# A nanobody against a GNAT acetyltransferase from Allokutzneria

A tyrosine lies on one strand of the target, a GNAT family acetyltransferase from Allokutzneria, where the nanobody's CDR1 and CDR3 loops converged on it. Two arginines precede it on the strand, and a loop and two helical glutamates extend the site.

Target sequence: MGGVQNGVRLRYMTEAEYESFRRRAVADYAAFNVEAGNWDAEGAPERAAAEQEKLLPHGIATPGHHLFTARDGDTVVGTLWIAERGEGTGRFAYIYEIHVAESLRGKGYGEAIMRAAEGEADALGVDTIKLNVHAHNAAARSLYTKLGYGEATILMTKRLT

Starting nanobody: QVKLQESGGGLVQPGGSLRLSCASSVPTSSIHFMGWYRQAPGKQRELVAGIYSSGSIYYADSVKGRFTISRDDAKNTVFLQMNSLTTEDTAVYYCNALSNDTDSATRYWGQGTQVTVSS

Co-folded model of the target and the binder:
């Protein structure tokens, strides 16, 4: 597959692009956990940075982690962070993050990046992609269902009283 | 399209040294990442050392202090100097390149070179 479907191509991040991605991803992860009620706002950015450091201890050079910009022609429209997990015949690709530039949302780029991620999984020699999505993220869940993703596990919660 | 040619493998006694070379058919300064993986019989292929176009370098913990990766852009070649070899270093060593050369991210592999460490 030489051509780009829907005009999106993946390219390996430069060091500068990685640093920009890292700052945004840390901020988004912190905000997500505060909004979800998992973390207090105080100290959240530092906690998020520490957790990302555990996942990417060598930054862009971390084995098994693949970090891309997504482009439509010359325009960077988003990023993809996908990793290899599991062993042997149980290897799979795990999507840690798909990001679409805010000004470019609602134009089909989320779907285009997801399809490119499937191509990356194929290039890695795996036949399974996994991801987590928050229950309230209806747009993302709808997209994944449209693309043929099924639910593997569901974390159920109930607050007592 | 990137073609990779490894050389420098062979048989060596414990404590000895070998130097692996990986020649690239395109300028190494244009390749996002070049590195060495190894695969011992019955084991998964593992990243041993790598160098990014920026000059950033990675070493696996098992080889730190013993192996040195370097890049000579005038020769379009990446080298792996392997010192203080042990029998646990016995494997097929593969050169790997990650490139944006097709305007899309692409992976390339060499054919591999055998390194055998035995007394």
């Amino acid at each position: 597959m030489g051509g780009v479907q829907n005009g999106v191509r993946l390219r390996y991040m430069t060091e500068a692009e990685y640093e920009s991605f890292r700052r945004r991803a840390v901020a988004d992860y912190a905000a997500f956990n505060v909004e979800a009620g998992n973390w207090d706002a105080e100290g959240a950015p530092e906690r998020a940075a520490a957790e990302q450091e555990k996942l990417l201890p060598h930054g862009i050079a971390t084995p098994g982690h693949h970090l891309f910009t997504a482009r439509d022609g010359d325009t960077v429209v988003g990023t993809l962070w996908i990793a290899e997990r599991g062993e042997g015949t149980g290897r799979f690709a795990y999507i840690y993050e798909i990001h679409v530039a805010e000004s470019l949302r609602g134009k089909g780029y989320g779907e285009a990046i997801m399809r490119a991620a499937e191509g990356e999984a194929d290039a890695l020699g795996v036949d399974t992609i996994k991801l987590n999505v928050h229950a309230h993220n209806a747009a993302a869940r709808s997209l994944y269902t449209k693309l043929g993703y099924g639910e593997a596990t569901i974390l159920m919660t109930k607050r007592l009283t | 399209q990137v073609k990779l040619q490894e050389s420098g493998g062979g048989l060596v006694q414990p404590g000895g040294s070998l130097r692996l070379s990986c020649a690239s058919s395109v300028p190494t300064s244009s390749i996002h990442f070049m590195g060495w993986y190894r695969q011992a019989p019955g084991k998964q292929r593992e990243l041993v050392a790598g160098i990014y176009s920026s000059g950033s370098i990675y070493y696996a913990d098992s080889v730190k202090g013993r192996f040195t990766i370097s890049r000579d852009d005038a020769k379009n070649t990446v080298f792996l100097q392997m010192n203080s070899l042990t029998t646990e270093d016995t494997a097929v060593y593969y050169c790997n390149a990650l490139s944006n050369d097709t305007d899309s991210a692409t992976r390339y592999w060499g054919q591999g070179t055998q390194v055998t460490v035995s007394s």

Both chains are numbered sequentially, without an antibody numbering scheme. All structures and changes in binding described here were computed, and none was measured.

That tyrosine, Tyr12, initially touched the binder's His32, Leu98, Asn100 and Ala105, while CDR2 met the target's Glu15 and its loop from His58 to Pro63. Each candidate carried swaps in the binder and was compared with the parent, the best design up to then.

## 1. D103T

D103T scored below the starting design. In CDR3, Asp103 had rested against the target's Arg9, whereas threonine found no lasting partner. The pose shifted, drawing the binder's His32 from Tyr12 to Thr14. Losing a negative charge beside an arginine may have contributed.

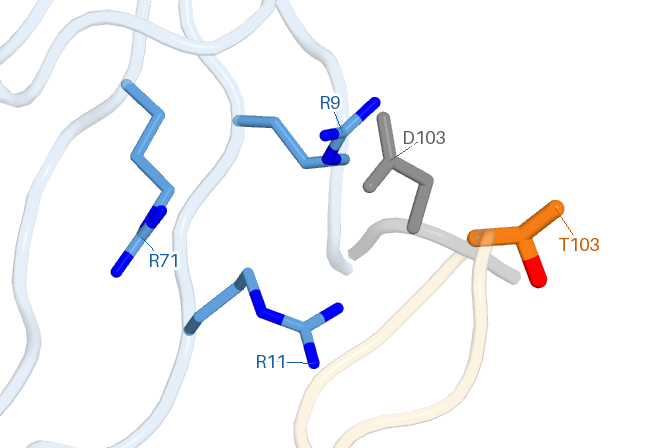
D103T near target Arg9, Arg11 and Arg71, with the old side chain gray, the new one orange and target residues blue. In every panel, a dashed line is a polar contact in that particular model; a bond that most other predictions lack is treated as absent in the text.

## 2. D103Y

D103Y scored far below the starting design. No reliable complex emerged, so its contacts could not be read. A bulky neutral ring was presumably a poor substitute for a small carboxylate beside the target's Arg9.

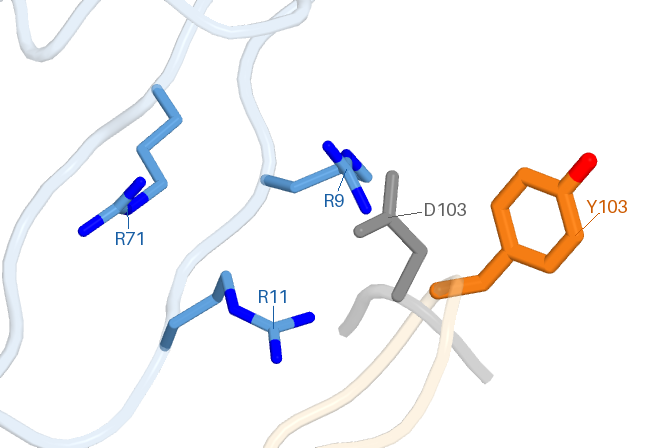
D103Y beside target Arg9, Arg11 and Arg71.

## 3. Y52F

Y52F was predicted to bind more tightly and became the parent. In CDR2, Tyr52 had packed against the target's Ile60 and Ala61 and hydrogen-bonded to the Ile60 backbone. Phenylalanine gave up the bond but kept the packing. Burying a hydroxyl costs it its surrounding water, and this bond perhaps did not repay that cost.

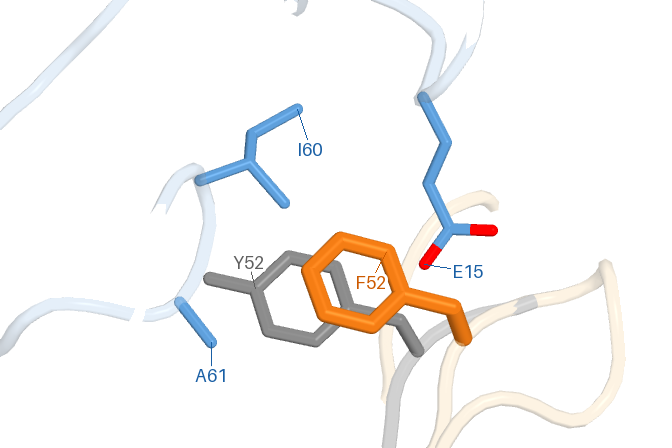
Y52F with target Glu15, Ile60 and Ala61.

## 4. F52L/Y58N/A105W

F52L/Y58N/A105W scored far below the parent and yielded no dependable pose. It removed two CDR2 rings that had covered the target's loop. It also placed tryptophan where CDR3's Ala105 had nestled against target Arg11, Tyr12 and Phe68. Lost packing, crowding or both could have been responsible.

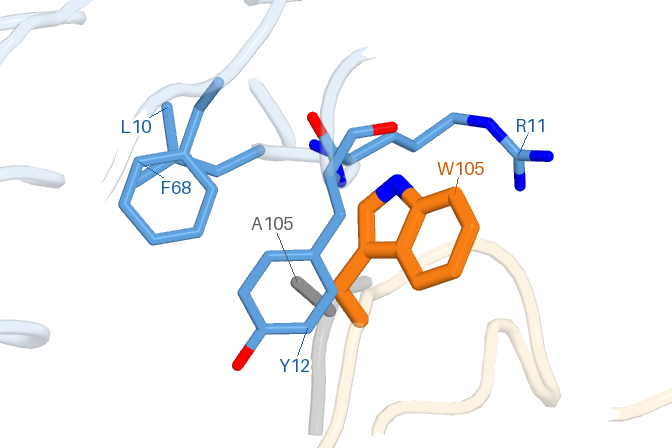
A105W laid onto the parent's pose, with target Leu10, Arg11, Tyr12 and Phe68.

## 5. Y58F/A105V/T106I

Y58F/A105V/T106I was predicted to bind much more weakly. The binder's Phe58 still touched the target's His58 but lost Ala61 and Pro63. Val105 kept alanine's packing partners without its backbone hydrogen bond to target Leu10, and Ile106, like threonine, only grazed Tyr12. The branched valine may have pried the backbones apart, although its effect was not isolated.

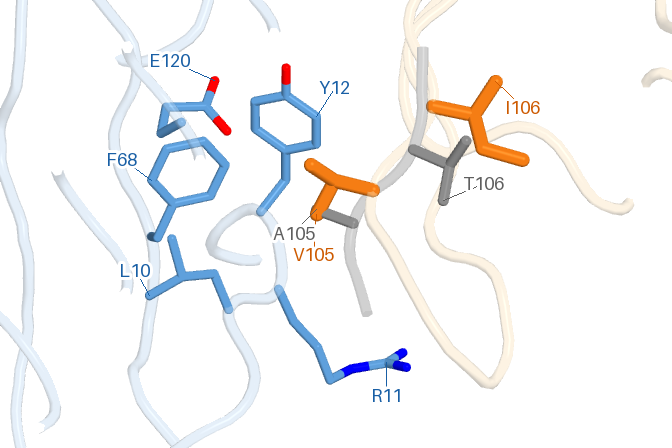
A105V and T106I with target Leu10, Arg11, Tyr12, Phe68 and Glu120.

## 6. H32D/D103E/A105V

H32D/D103E/A105V also fell far below the parent, with no trustworthy pose. In CDR1, His32 had packed on the target's Tyr12 and hydrogen-bonded to the Met13 backbone. Aspartate removed that ring while both CDR3 side chains grew, so no single swap could be blamed.

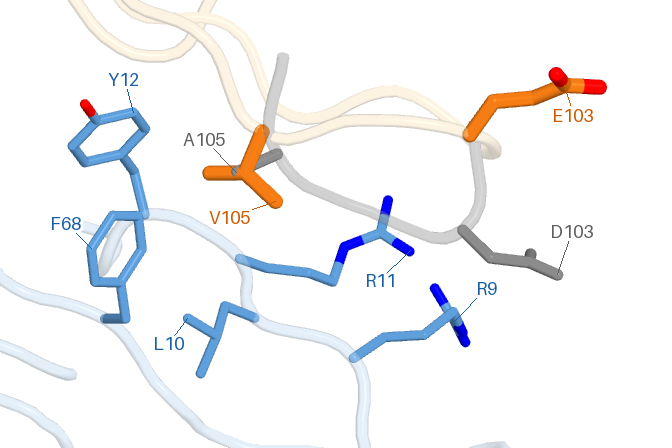
A105V and D103E with target Arg9, Leu10, Arg11, Tyr12 and Phe68.

## 7. D103T

D103T, now combined with the inherited Phe52, scored below the parent. Asp103 had only brushed the target's Arg9, Leu10 and Arg11, and threonine held no stable contact. Such faint contacts explained little, though attraction to the arginines could have acted at a distance.

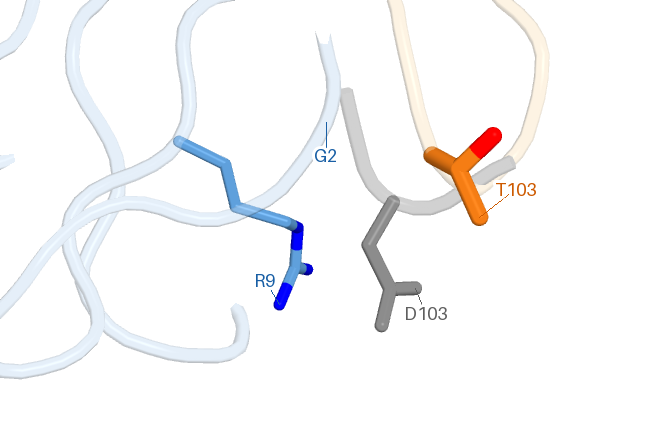
D103T near target Gly2 and Arg9.

## 8. S54K/T102Y/R107F

S54K/T102Y/R107F was predicted to bind far more weakly and could not be placed reliably. In CDR2, Ser54 had hydrogen-bonded to the target's Glu15. In CDR3, Thr102 had lacked a steady partner, while Arg107 had hydrogen-bonded to target His66 and formed a salt bridge with Glu120. Phenylalanine can do neither, a plausible but unseparated part of the loss.

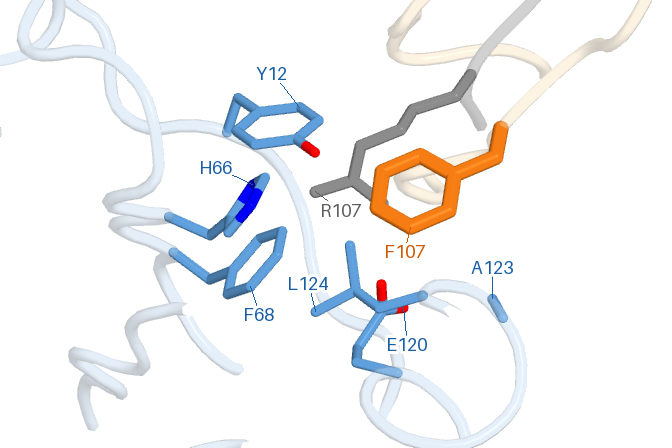
R107F among target Tyr12, His66, Phe68, Glu120, Ala123 and Leu124.

## 9. R107K

R107K scored below the parent. Lysine preserved the salt bridge to the target's Glu120, but its hydrogen bond went to Tyr12 instead of His66. Charge alone therefore seemed insufficient; arginine's broad guanidinium group probably spanned this site better.

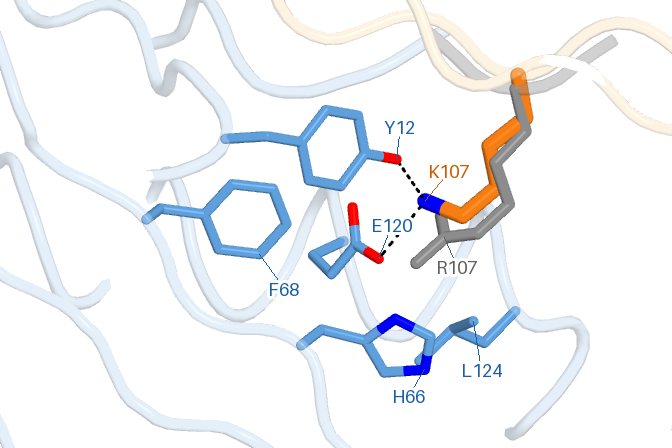
R107K among target Tyr12, His66, Phe68, Glu120 and Leu124.

## 10. D103E

D103E was predicted to bind more weakly. Glutamate retained the charge but skimmed only the target's Arg9, where aspartate had also brushed Leu10 and Arg11. With threonine and tyrosine disfavored too, the position seemed to need both a short side chain and a negative charge.

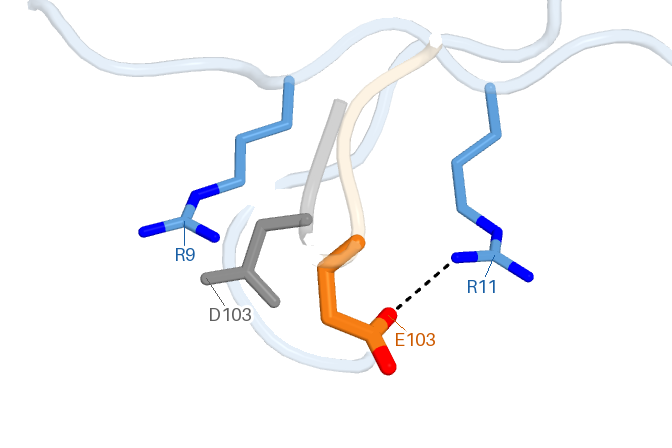
D103E beside target Arg9 and Arg11.

## 11. A105L

A105L scored far below the parent, and no credible pose was found. Alanine's methyl group had fitted against the target's Arg11, Tyr12 and Phe68 while its backbone paired with Leu10. This lone swap suggested that there was no room for a larger hydrophobic group.

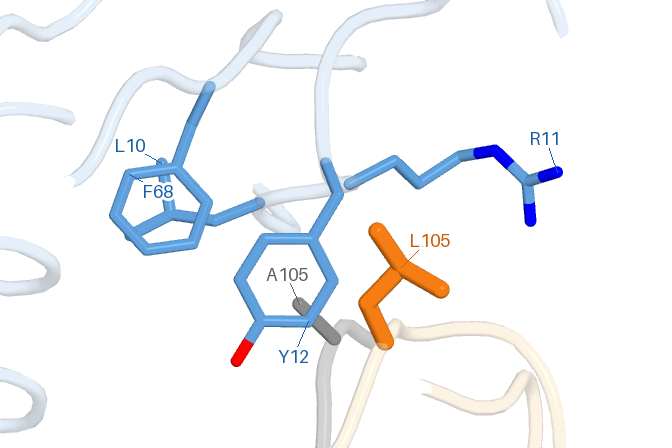
A105L laid onto the parent's pose, with target Leu10, Arg11, Tyr12 and Phe68.

## 12. A105M

A105M was likewise predicted to bind much more weakly, without a settled pose. Methionine is unbranched and flexible, so size, more than shape, appeared to be the obstacle beside the target's Tyr12 and Phe68. That reading also fitted the candidates carrying valine or tryptophan here.

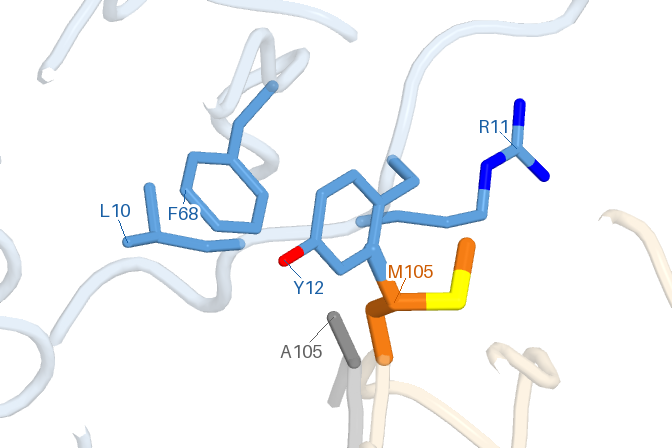
A105M with target Leu10, Arg11, Tyr12 and Phe68.

## 13. T106R

T106R scored above the parent and replaced it. In CDR3, Thr106 had scarcely reached the target's Tyr12, whereas the long, positive arginine formed a salt bridge with Glu120. The pose also shifted: the binder's Phe33 and framework Tyr37 engaged target Ala61 as Phe52 left it, and His32 moved from Tyr12 to Thr14. The gain may have reflected both the charge pair and this reseating.

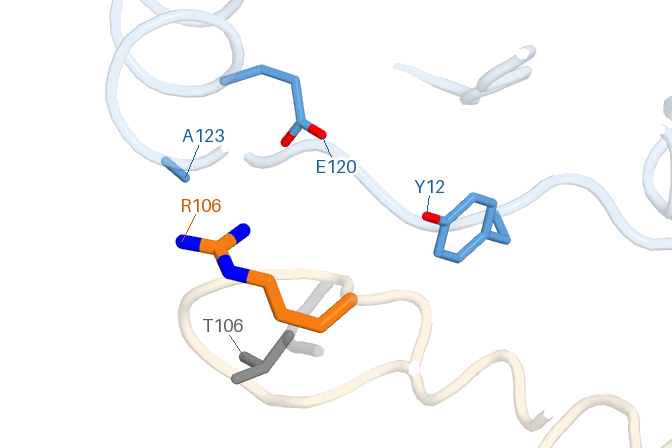
T106R with target Tyr12, Glu120 and Ala123.

## 14. F33Y/F52M/T102E

F33Y/F52M/T102E was predicted to bind more tightly, and all three swaps were carried forward. Each kept its predecessor's contacts: Tyr33 in CDR1 with target Ala61, Met52 with Glu15 and Ile60, and Glu102, through its backbone, with Arg9. The pose moved again, returning the binder's His32 to Tyr12 but breaking the Arg106 salt bridge. Glu102 may have suited the nearby arginines, but the contacts singled out no cause.

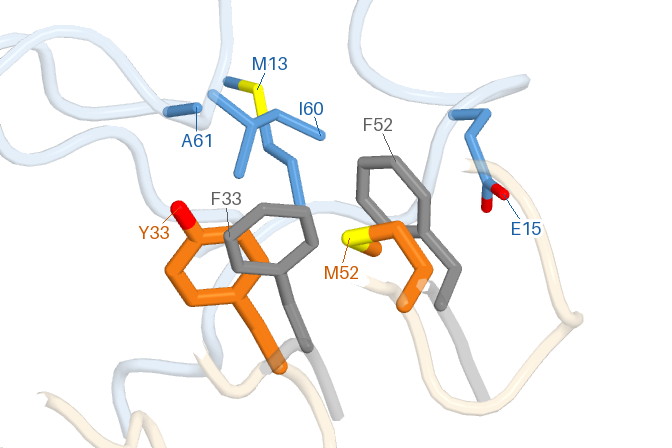
F52M and F33Y with target Met13, Glu15, Ile60 and Ala61.

## 15. H32L

H32L scored far below the parent. Leucine packed against the target's Tyr12 and Thr14 as histidine had, but could not hydrogen-bond to the Met13 backbone. A new salt bridge from the binder's Asp103 to Arg11 did not compensate. Histidine's polar ring apparently did more than fill space.

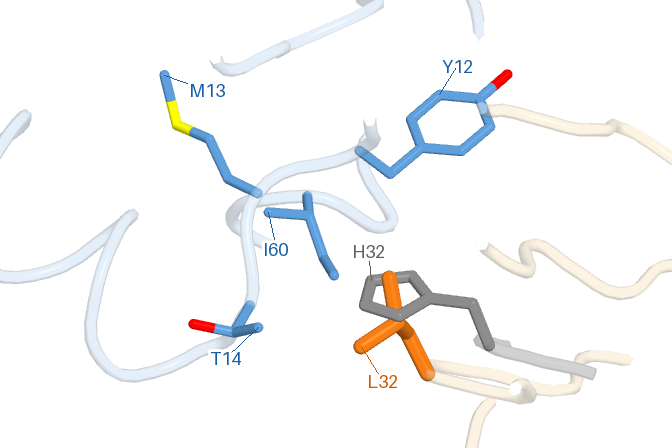
H32L with target Tyr12, Met13, Thr14 and Ile60.

## 16. S56I/Y59R/N100F

S56I/Y59R/N100F was predicted to bind far more weakly and gave no convincing complex. In CDR2, Ser56 had hydrogen-bonded to the target's Glu15, while Tyr59 had only grazed His58. In CDR3, Asn100 had packed on target Arg11 and Tyr12 and bonded to the latter's backbone. Replacing two small polar groups with hydrophobic bulk may have done the damage, though no swap was tested alone.

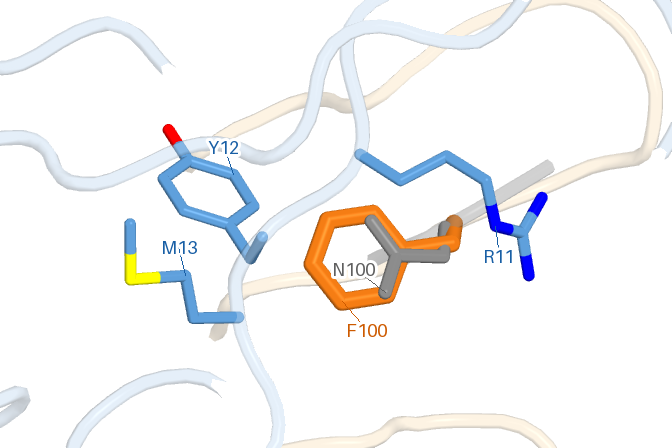
N100F laid onto the parent's pose, with target Arg11, Tyr12 and Met13.

## What the predictions favor

The best design was candidate 14, which differed from the start by F33Y/F52M/T102E/T106R. It was predicted to bind much more tightly, with a confidently modelled interface.

Final nanobody: QVKLQESGGGLVQPGGSLRLSCASSVPTSSIHYMGWYRQAPGKQRELVAGIMSSGSIYYADSVKGRFTISRDDAKNTVFLQMNSLTTEDTAVYYCNALSNDEDSARRYWGQGTQVTVSS

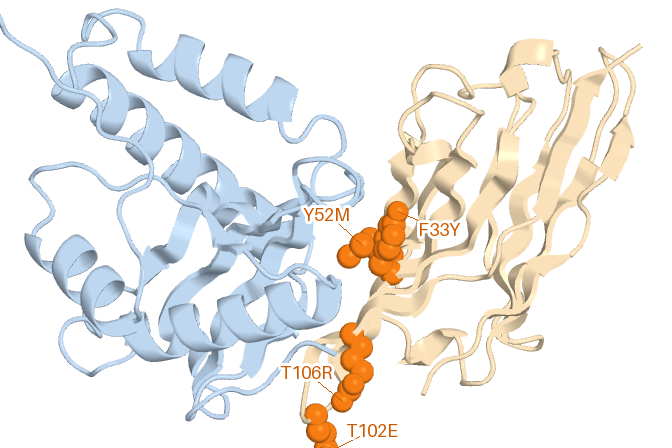
The final complex, with the target pale blue, the binder pale orange and side chains changed from the start as orange spheres.

The predictions favored a close fit along the target strand around Tyr12. The binder needed a tiny Ala105 for backbone pairing with Leu10, and a hydrogen-bonding His32 beside Met13. Arg107 suited Glu120 better than lysine did, and the short, acidic Asp103 was preferred near Arg9 and Arg11. Arginine also helped at 106, although its salt bridge did not persist.

Toward the target's Ile60 and Ala61, the best designs offered a nonpolar residue at 52 and aromatic rings at 33 and 58. They also kept Ser54 and Ser56 against Glu15, and Asn100 against the Tyr12 backbone, though these were only changed in combinations. The predictions argued most clearly against extra bulk at 105, a large ring at 103 and a purely hydrophobic side chain at 32.